# Recognition of a helical surface on a BLUF domain-containing protein

A protein surface that mixes oily and charged groups sets a binder two tasks. Its nonpolar side chains need a close-fitting cover, while any polar group that loses its water needs a new partner. The site considered here, on a BLUF domain-containing protein from Sphingomonas glacialis, is such a surface: helices and an adjoining loop present aromatic and aliphatic residues alongside arginines, histidines and acids.

Target sequence: MALRRFIGNIPPMIHSLLYVSTQAFTPADADATIARIVTGSRRRNVRFGVTGALIATARRFAQVIEGPSDSIATLFASIRFDPSHRDVTVLLADTISERRFGEWSLAYHGLAPYLEHVVAPMVASRTVTERDGHRLISVMRYLAAEPIWASTVHTTAES

Starting minibinder sequence: MDEYLLWVTIPNASGLSKEELKELAEKKAKEKFGDDYEPKLIIVDDDYQDGDDVDVFVFLKKIQ

The 64-residue binder meets the site with three strands and a loop. Its Leu5, Trp7, Phe57 and Phe59 lie against a largely nonpolar stretch of the target that includes Tyr114, Leu115, Val118, Val139 and Tyr142. Nearby, binder Asp47, Asp50 and Asp55 form salt bridges with a group of target arginines, Arg131, Arg135 and Arg141.

All structures described here are computational predictions, and every outcome is calculated from the modelled interface rather than measured. Each mutant is made from, and compared with, the best design so far, called the parent.

## L41N

The L41N mutant ranks about level with its parent, the starting design, and is not kept. Binder Leu41, on the second strand, rests against target Trp149. Asparagine preserves that contact and hydrogen-bonds to target Tyr142, which binder Phe59 now also touches. The new bond may simply repay the cost of taking an amide out of water.

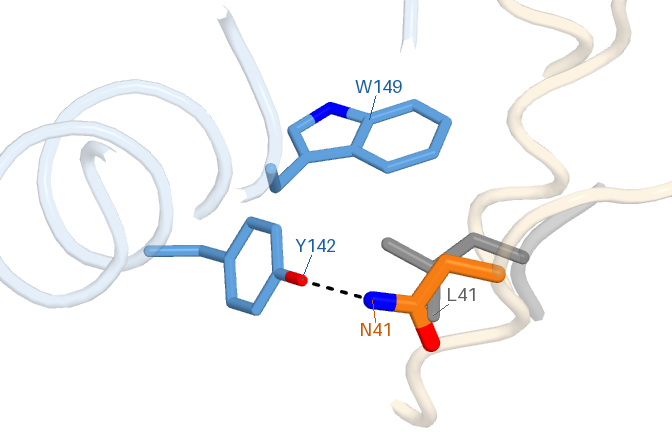
L41N beside target Tyr142 and Trp149, with the old side chain in gray, the new one in orange and target residues in blue. In every panel, a dashed line is a polar contact in that particular model; the description keeps to bonds found in a majority of the models.

## L41Y and D55W

Together, L41Y and D55W rank far worse, and the parent stays. In the parent, binder Leu41 touches target Trp149, and Asp55, on the third strand, pairs with target Arg131 and Arg135. The mutant cannot be placed reliably on the target, so its contacts are unknown. Exchanging a carboxylate for a bulky, neutral indole plausibly deprives the arginines of a countercharge, but the tyrosine may share the blame.

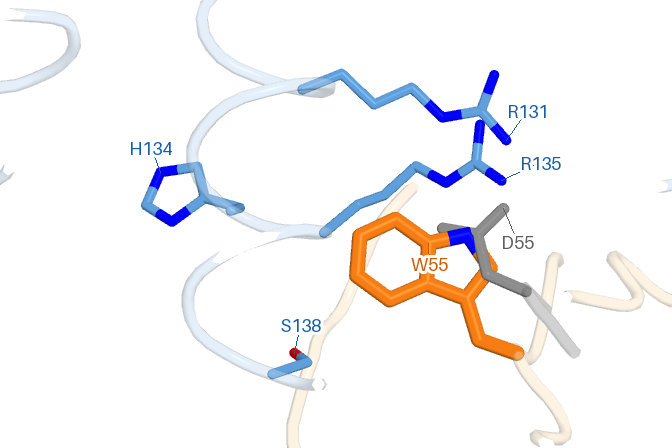
D55W with target Arg131, His134, Arg135 and Ser138.

## F59L

F59L leaves predicted binding essentially unchanged, so phenylalanine remains. From the binder's third strand, Phe59 reaches target Tyr114 and Trp149, whereas leucine reaches only Tyr114. A smaller hydrophobic side chain appears adequate, which suggests that this particular contact with Trp149 contributes little.

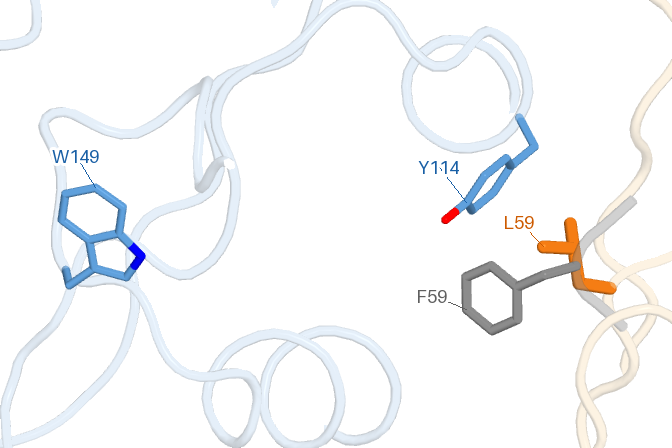
F59L with target Tyr114 and Trp149.

## L41Q

With L41Q the ranking hardly moves, and the parent is retained. Glutamine lies against target Ile148 instead of Trp149, and elsewhere binder Asp50 gains a main-chain hydrogen bond to target Arg131. As with asparagine, a neutral amide seems an even trade for leucine beside this target loop.

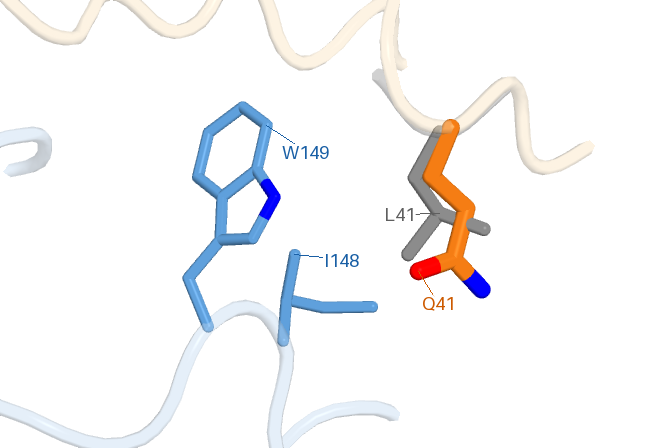
L41Q with target Ile148 and Trp149.

## V44F

V44F is predicted to diminish binding and is discarded. Binder Val44, on the second strand, hydrogen-bonds to target Tyr142 through its main chain, which phenylalanine could in principle also do. The mutant yields no trustworthy model of the complex, so contacts cannot explain the loss. One possibility is that the β-branched valine, well suited to strands, helps hold the backbone in position.

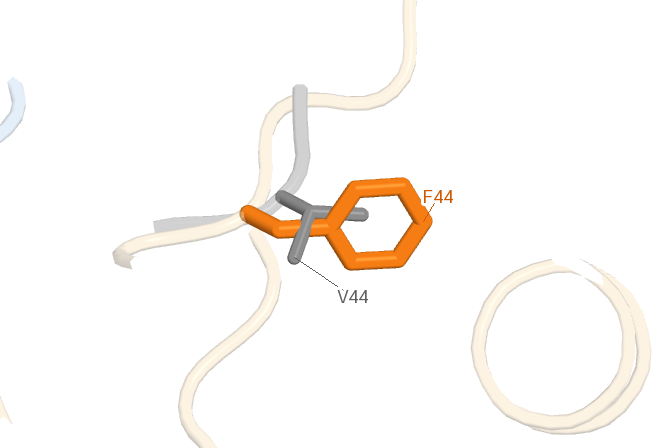
V44F on the binder, with no target residue near enough to be drawn.

## F57M

The F57M mutant ranks neither better nor worse and is not carried forward. Binder Phe57, on the third strand, covers target Ser138, Val139 and Tyr142; methionine keeps Ser138 and Val139. The binder's first strand also adjusts: Leu5 gains contact with target Tyr114 but loses its main-chain hydrogen bond to His117, while Tyr4 and Trp7 part from target His117 and Leu136, respectively. A flexible nonpolar chain apparently substitutes for the ring, although the contacts do not show why these losses cost so little.

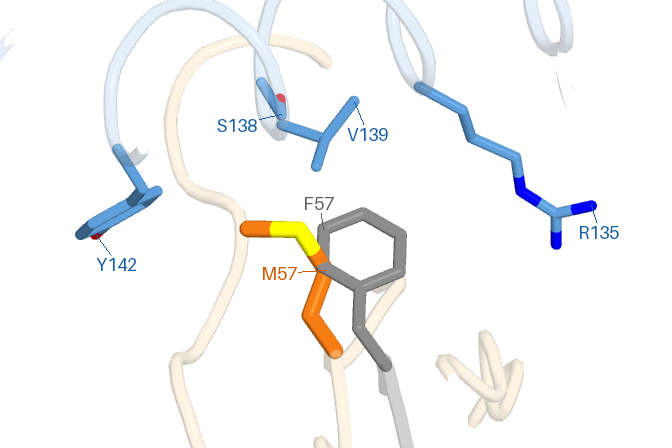
F57M with target Arg135, Ser138, Val139 and Tyr142.

## E3V

E3V makes no appreciable difference to the ranking, and the parent stands. Glutamate and valine at this position on the binder's first strand both lean on target Tyr114. The contact therefore seems to rely on the hydrocarbon part of the side chain, with no need for a negative charge.

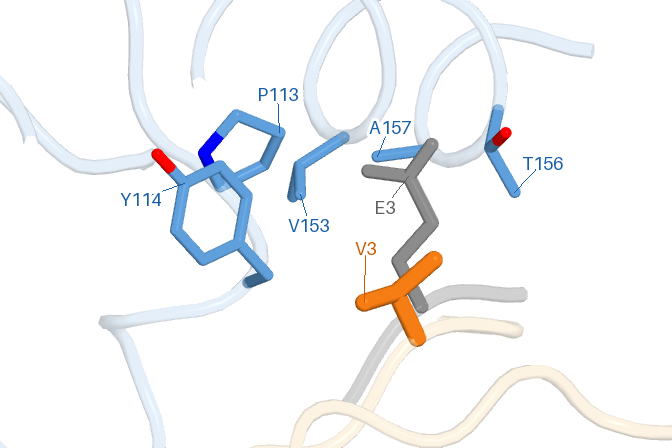
E3V with target Pro113, Tyr114, Val153, Thr156 and Ala157.

## V44S and Y48F

Combining V44S with Y48F gives a mutant that ranks worse, and neither mutation is kept. In the parent, binder Val44 makes its main-chain bond to target Tyr142, and the loop residue Tyr48 lies against target His134. The mutant's placement is too uncertain for comparison. Serine favors strands less than valine does, and phenylalanine lacks the tyrosine hydroxyl, so either could matter. The V44F result points toward position 44 without settling the question.

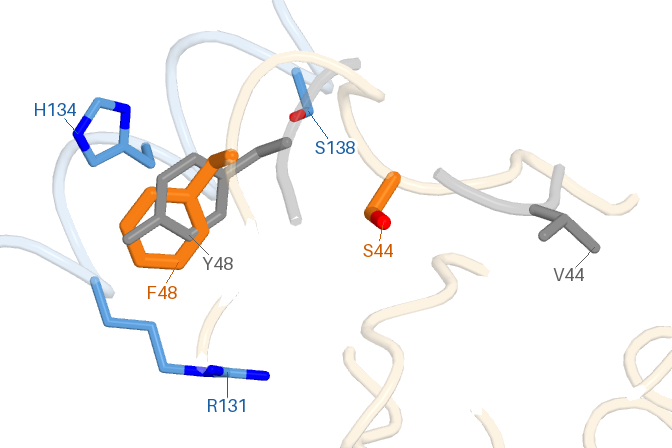
V44S and Y48F with target Arg131, His134 and Ser138.

## E3K

E3K is predicted to boost binding, and this mutant becomes the parent. Binder Lys3 keeps the contact that glutamate makes with target Tyr114, and also lies against target Trp149 and hydrogen-bonds to its backbone. Lysine offers methylene groups that suit aromatic faces and an ammonium tip that can donate to a carbonyl oxygen. Since valine removes the negative charge without benefit, the gain probably comes from lysine's reach or its positively charged donor group.

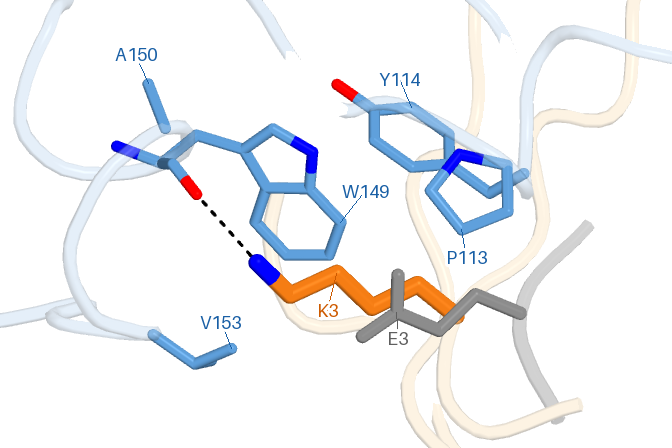
E3K with target Pro113, Tyr114, Trp149, Ala150 and Val153.

## Y4S

The Y4S mutant ranks worse than the E3K parent, so tyrosine stays. In this parent, Tyr4 on the binder's first strand both rests against target His117 and hydrogen-bonds to it. Serine only grazes target Tyr114 and His117. It retains a hydroxyl, but is probably too short to replace either the bond or the broad surface of the ring.

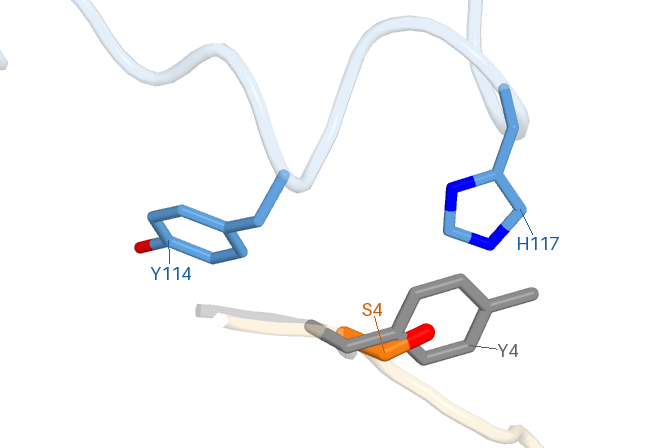
Y4S with target Tyr114 and His117.

## L5F

L5F ranks better and joins E3K in the parent. Binder Leu5, on the first strand, touches target Leu115 and Val139. Phenylalanine keeps these contacts and the main-chain hydrogen bond to target His117, and extends to Tyr114 and Val118. The larger ring seems to fill the nonpolar space between the target helices more completely, enough to outweigh the loss of binder Tyr4's hydrogen bond to His117.

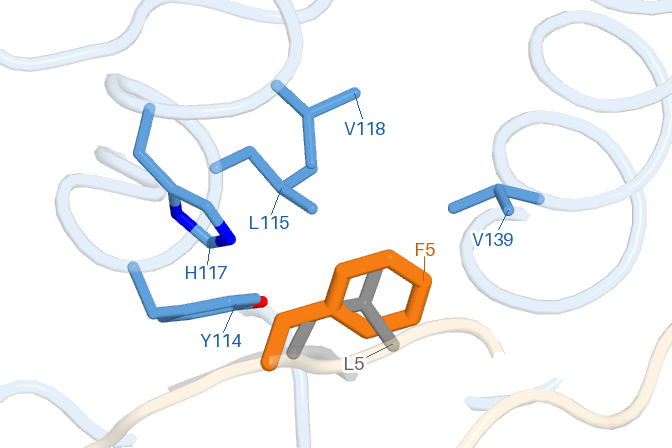
L5F with target Tyr114, Leu115, His117, Val118 and Val139.

## K27Q

Predicted binding is much the same with K27Q, which is not adopted. Position 27 sits on the binder's first helix, where neither lysine nor glutamine makes lasting contact with the target. Its charge appears to matter little to recognition.

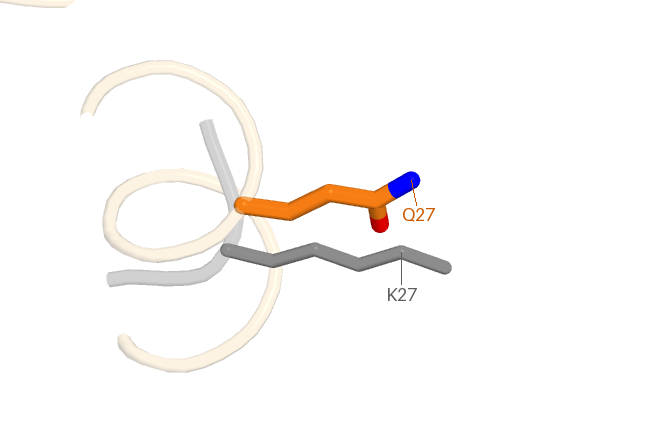
K27Q on the binder, with no target residue within drawing distance.

## D47V

D47V is predicted to diminish binding sharply, and the parent is unchanged. Binder Asp47, in the loop after the second strand, forms a salt bridge with target Arg141. No dependable arrangement of the complex emerges for the mutant. Valine cannot pair with a guanidinium group, so the lost bridge is a likely cause, although a β-branched residue could also distort the loop.

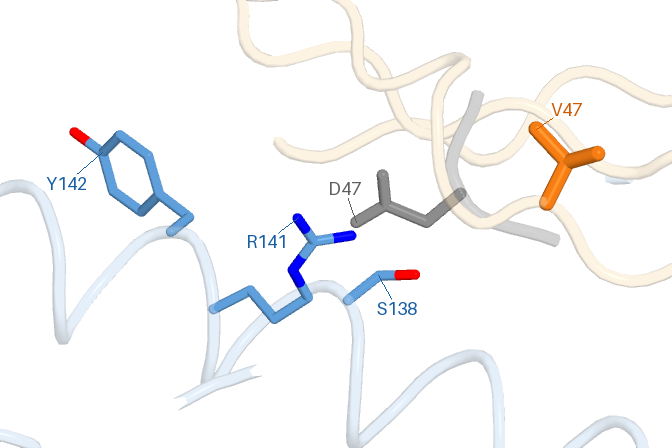
D47V with target Ser138, Arg141 and Tyr142.

## L41K and D46E

The mutant carrying L41K and D46E ranks better, and both mutations pass into the parent. By this stage binder Leu41 has no persistent target contact, whereas Lys41 forms a salt bridge with target Glu146 and lies along Ile148. In the binder's loop, Glu46 makes the same main-chain hydrogen bond to target Tyr142 as Asp46.

The new charge pair is an attractive explanation, since glutamine at position 41 also reaches Ile148, in an earlier parent, without benefit. Neither mutation is tested alone, however, so the gain belongs to the pair.

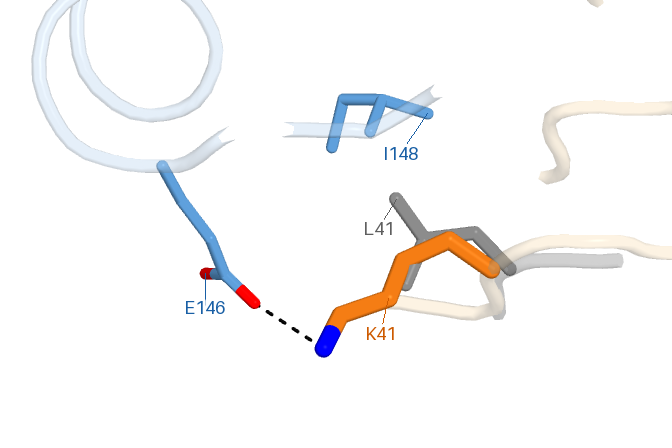
L41K with target Glu146 and Ile148.

## M1E

M1E ranks on a par with the parent and is set aside. Neither methionine nor glutamate at the binder's amino terminus engages the target consistently, so the added carboxylate presumably finds no partner.

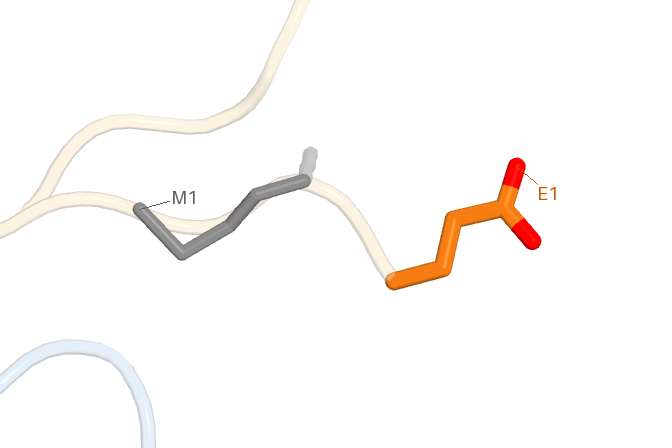
M1E, with the old binder superimposed on the new pose and no target residue close enough to be drawn.

## M1W and K40F

Introducing M1W and K40F together has little effect on the ranking, and neither is retained. Unlike methionine, binder Trp1 settles against target Pro113 and Tyr114. On the second strand, Phe40 touches target Trp149, as Lys40 already does. Binder Lys61 also gains contact with Trp149, while Phe5 loses its packing against target His117. These changes may offset one another, or the added aromatic surface may be too exposed to help.

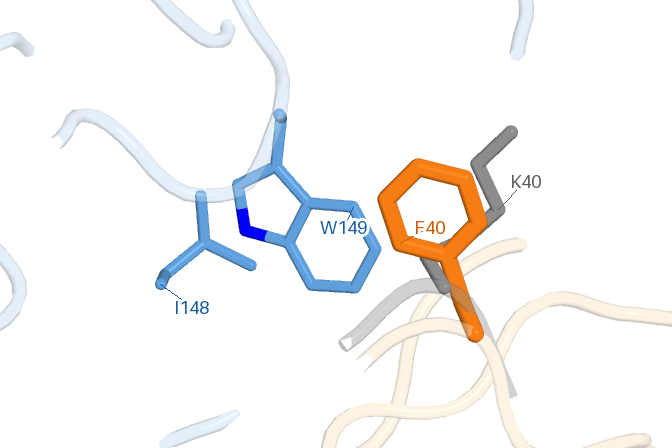
K40F with target Ile148 and Trp149.

## The design with E3K, L5F, L41K and D46E

The best design overall carries E3K, L5F, L41K and D46E. It ranks far better than the starting design, and its interface is predicted with confidence.

Final minibinder sequence: MDKYFLWVTIPNASGLSKEELKELAEKKAKEKFGDDYEPKKIIVDEDYQDGDDVDVFVFLKKIQ

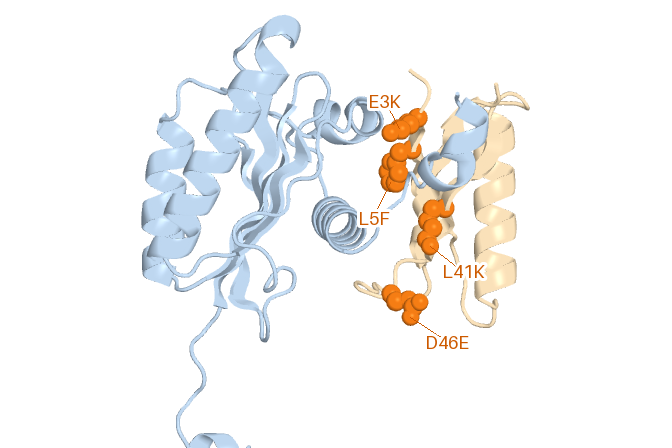
The whole final complex, with the target in pale blue, the binder in pale orange and the side chains that differ from the start as orange spheres.

## What this target wants from a binder

The predictions favor a well-filled hydrophobic center. Binder position 5 does better with phenylalanine than leucine against target Tyr114, Leu115, Val118 and Val139. Binder Trp7, never varied, covers the neighboring surface around target Met122 and Leu136. Binder Phe57 and Phe59 complete the patch, although methionine and leucine, respectively, are tolerated in the starting design.

Around this center, the models favor complementary charge. Acidic binder residues at positions 47, 50 and 55 face target Arg141, Arg131 and Arg135, with the most direct evidence for Asp47. Toward the target loop bearing Glu146, Ile148 and Trp149, long, positively charged side chains are preferred: lysine at binder position 3 and, with the caveat that it arrives alongside Glu46, at position 41.

The predictions argue against replacing the arginine-facing aspartates with nonpolar residues, shortening binder Tyr4 to serine, or disturbing Val44, since both mutants altered there rank worse. Mutations away from the interface change little, and extra contacts alone are no assurance of stronger predicted binding. The favored designs keep the existing salt bridges while fitting each side chain's length and charge to the target groups within its reach.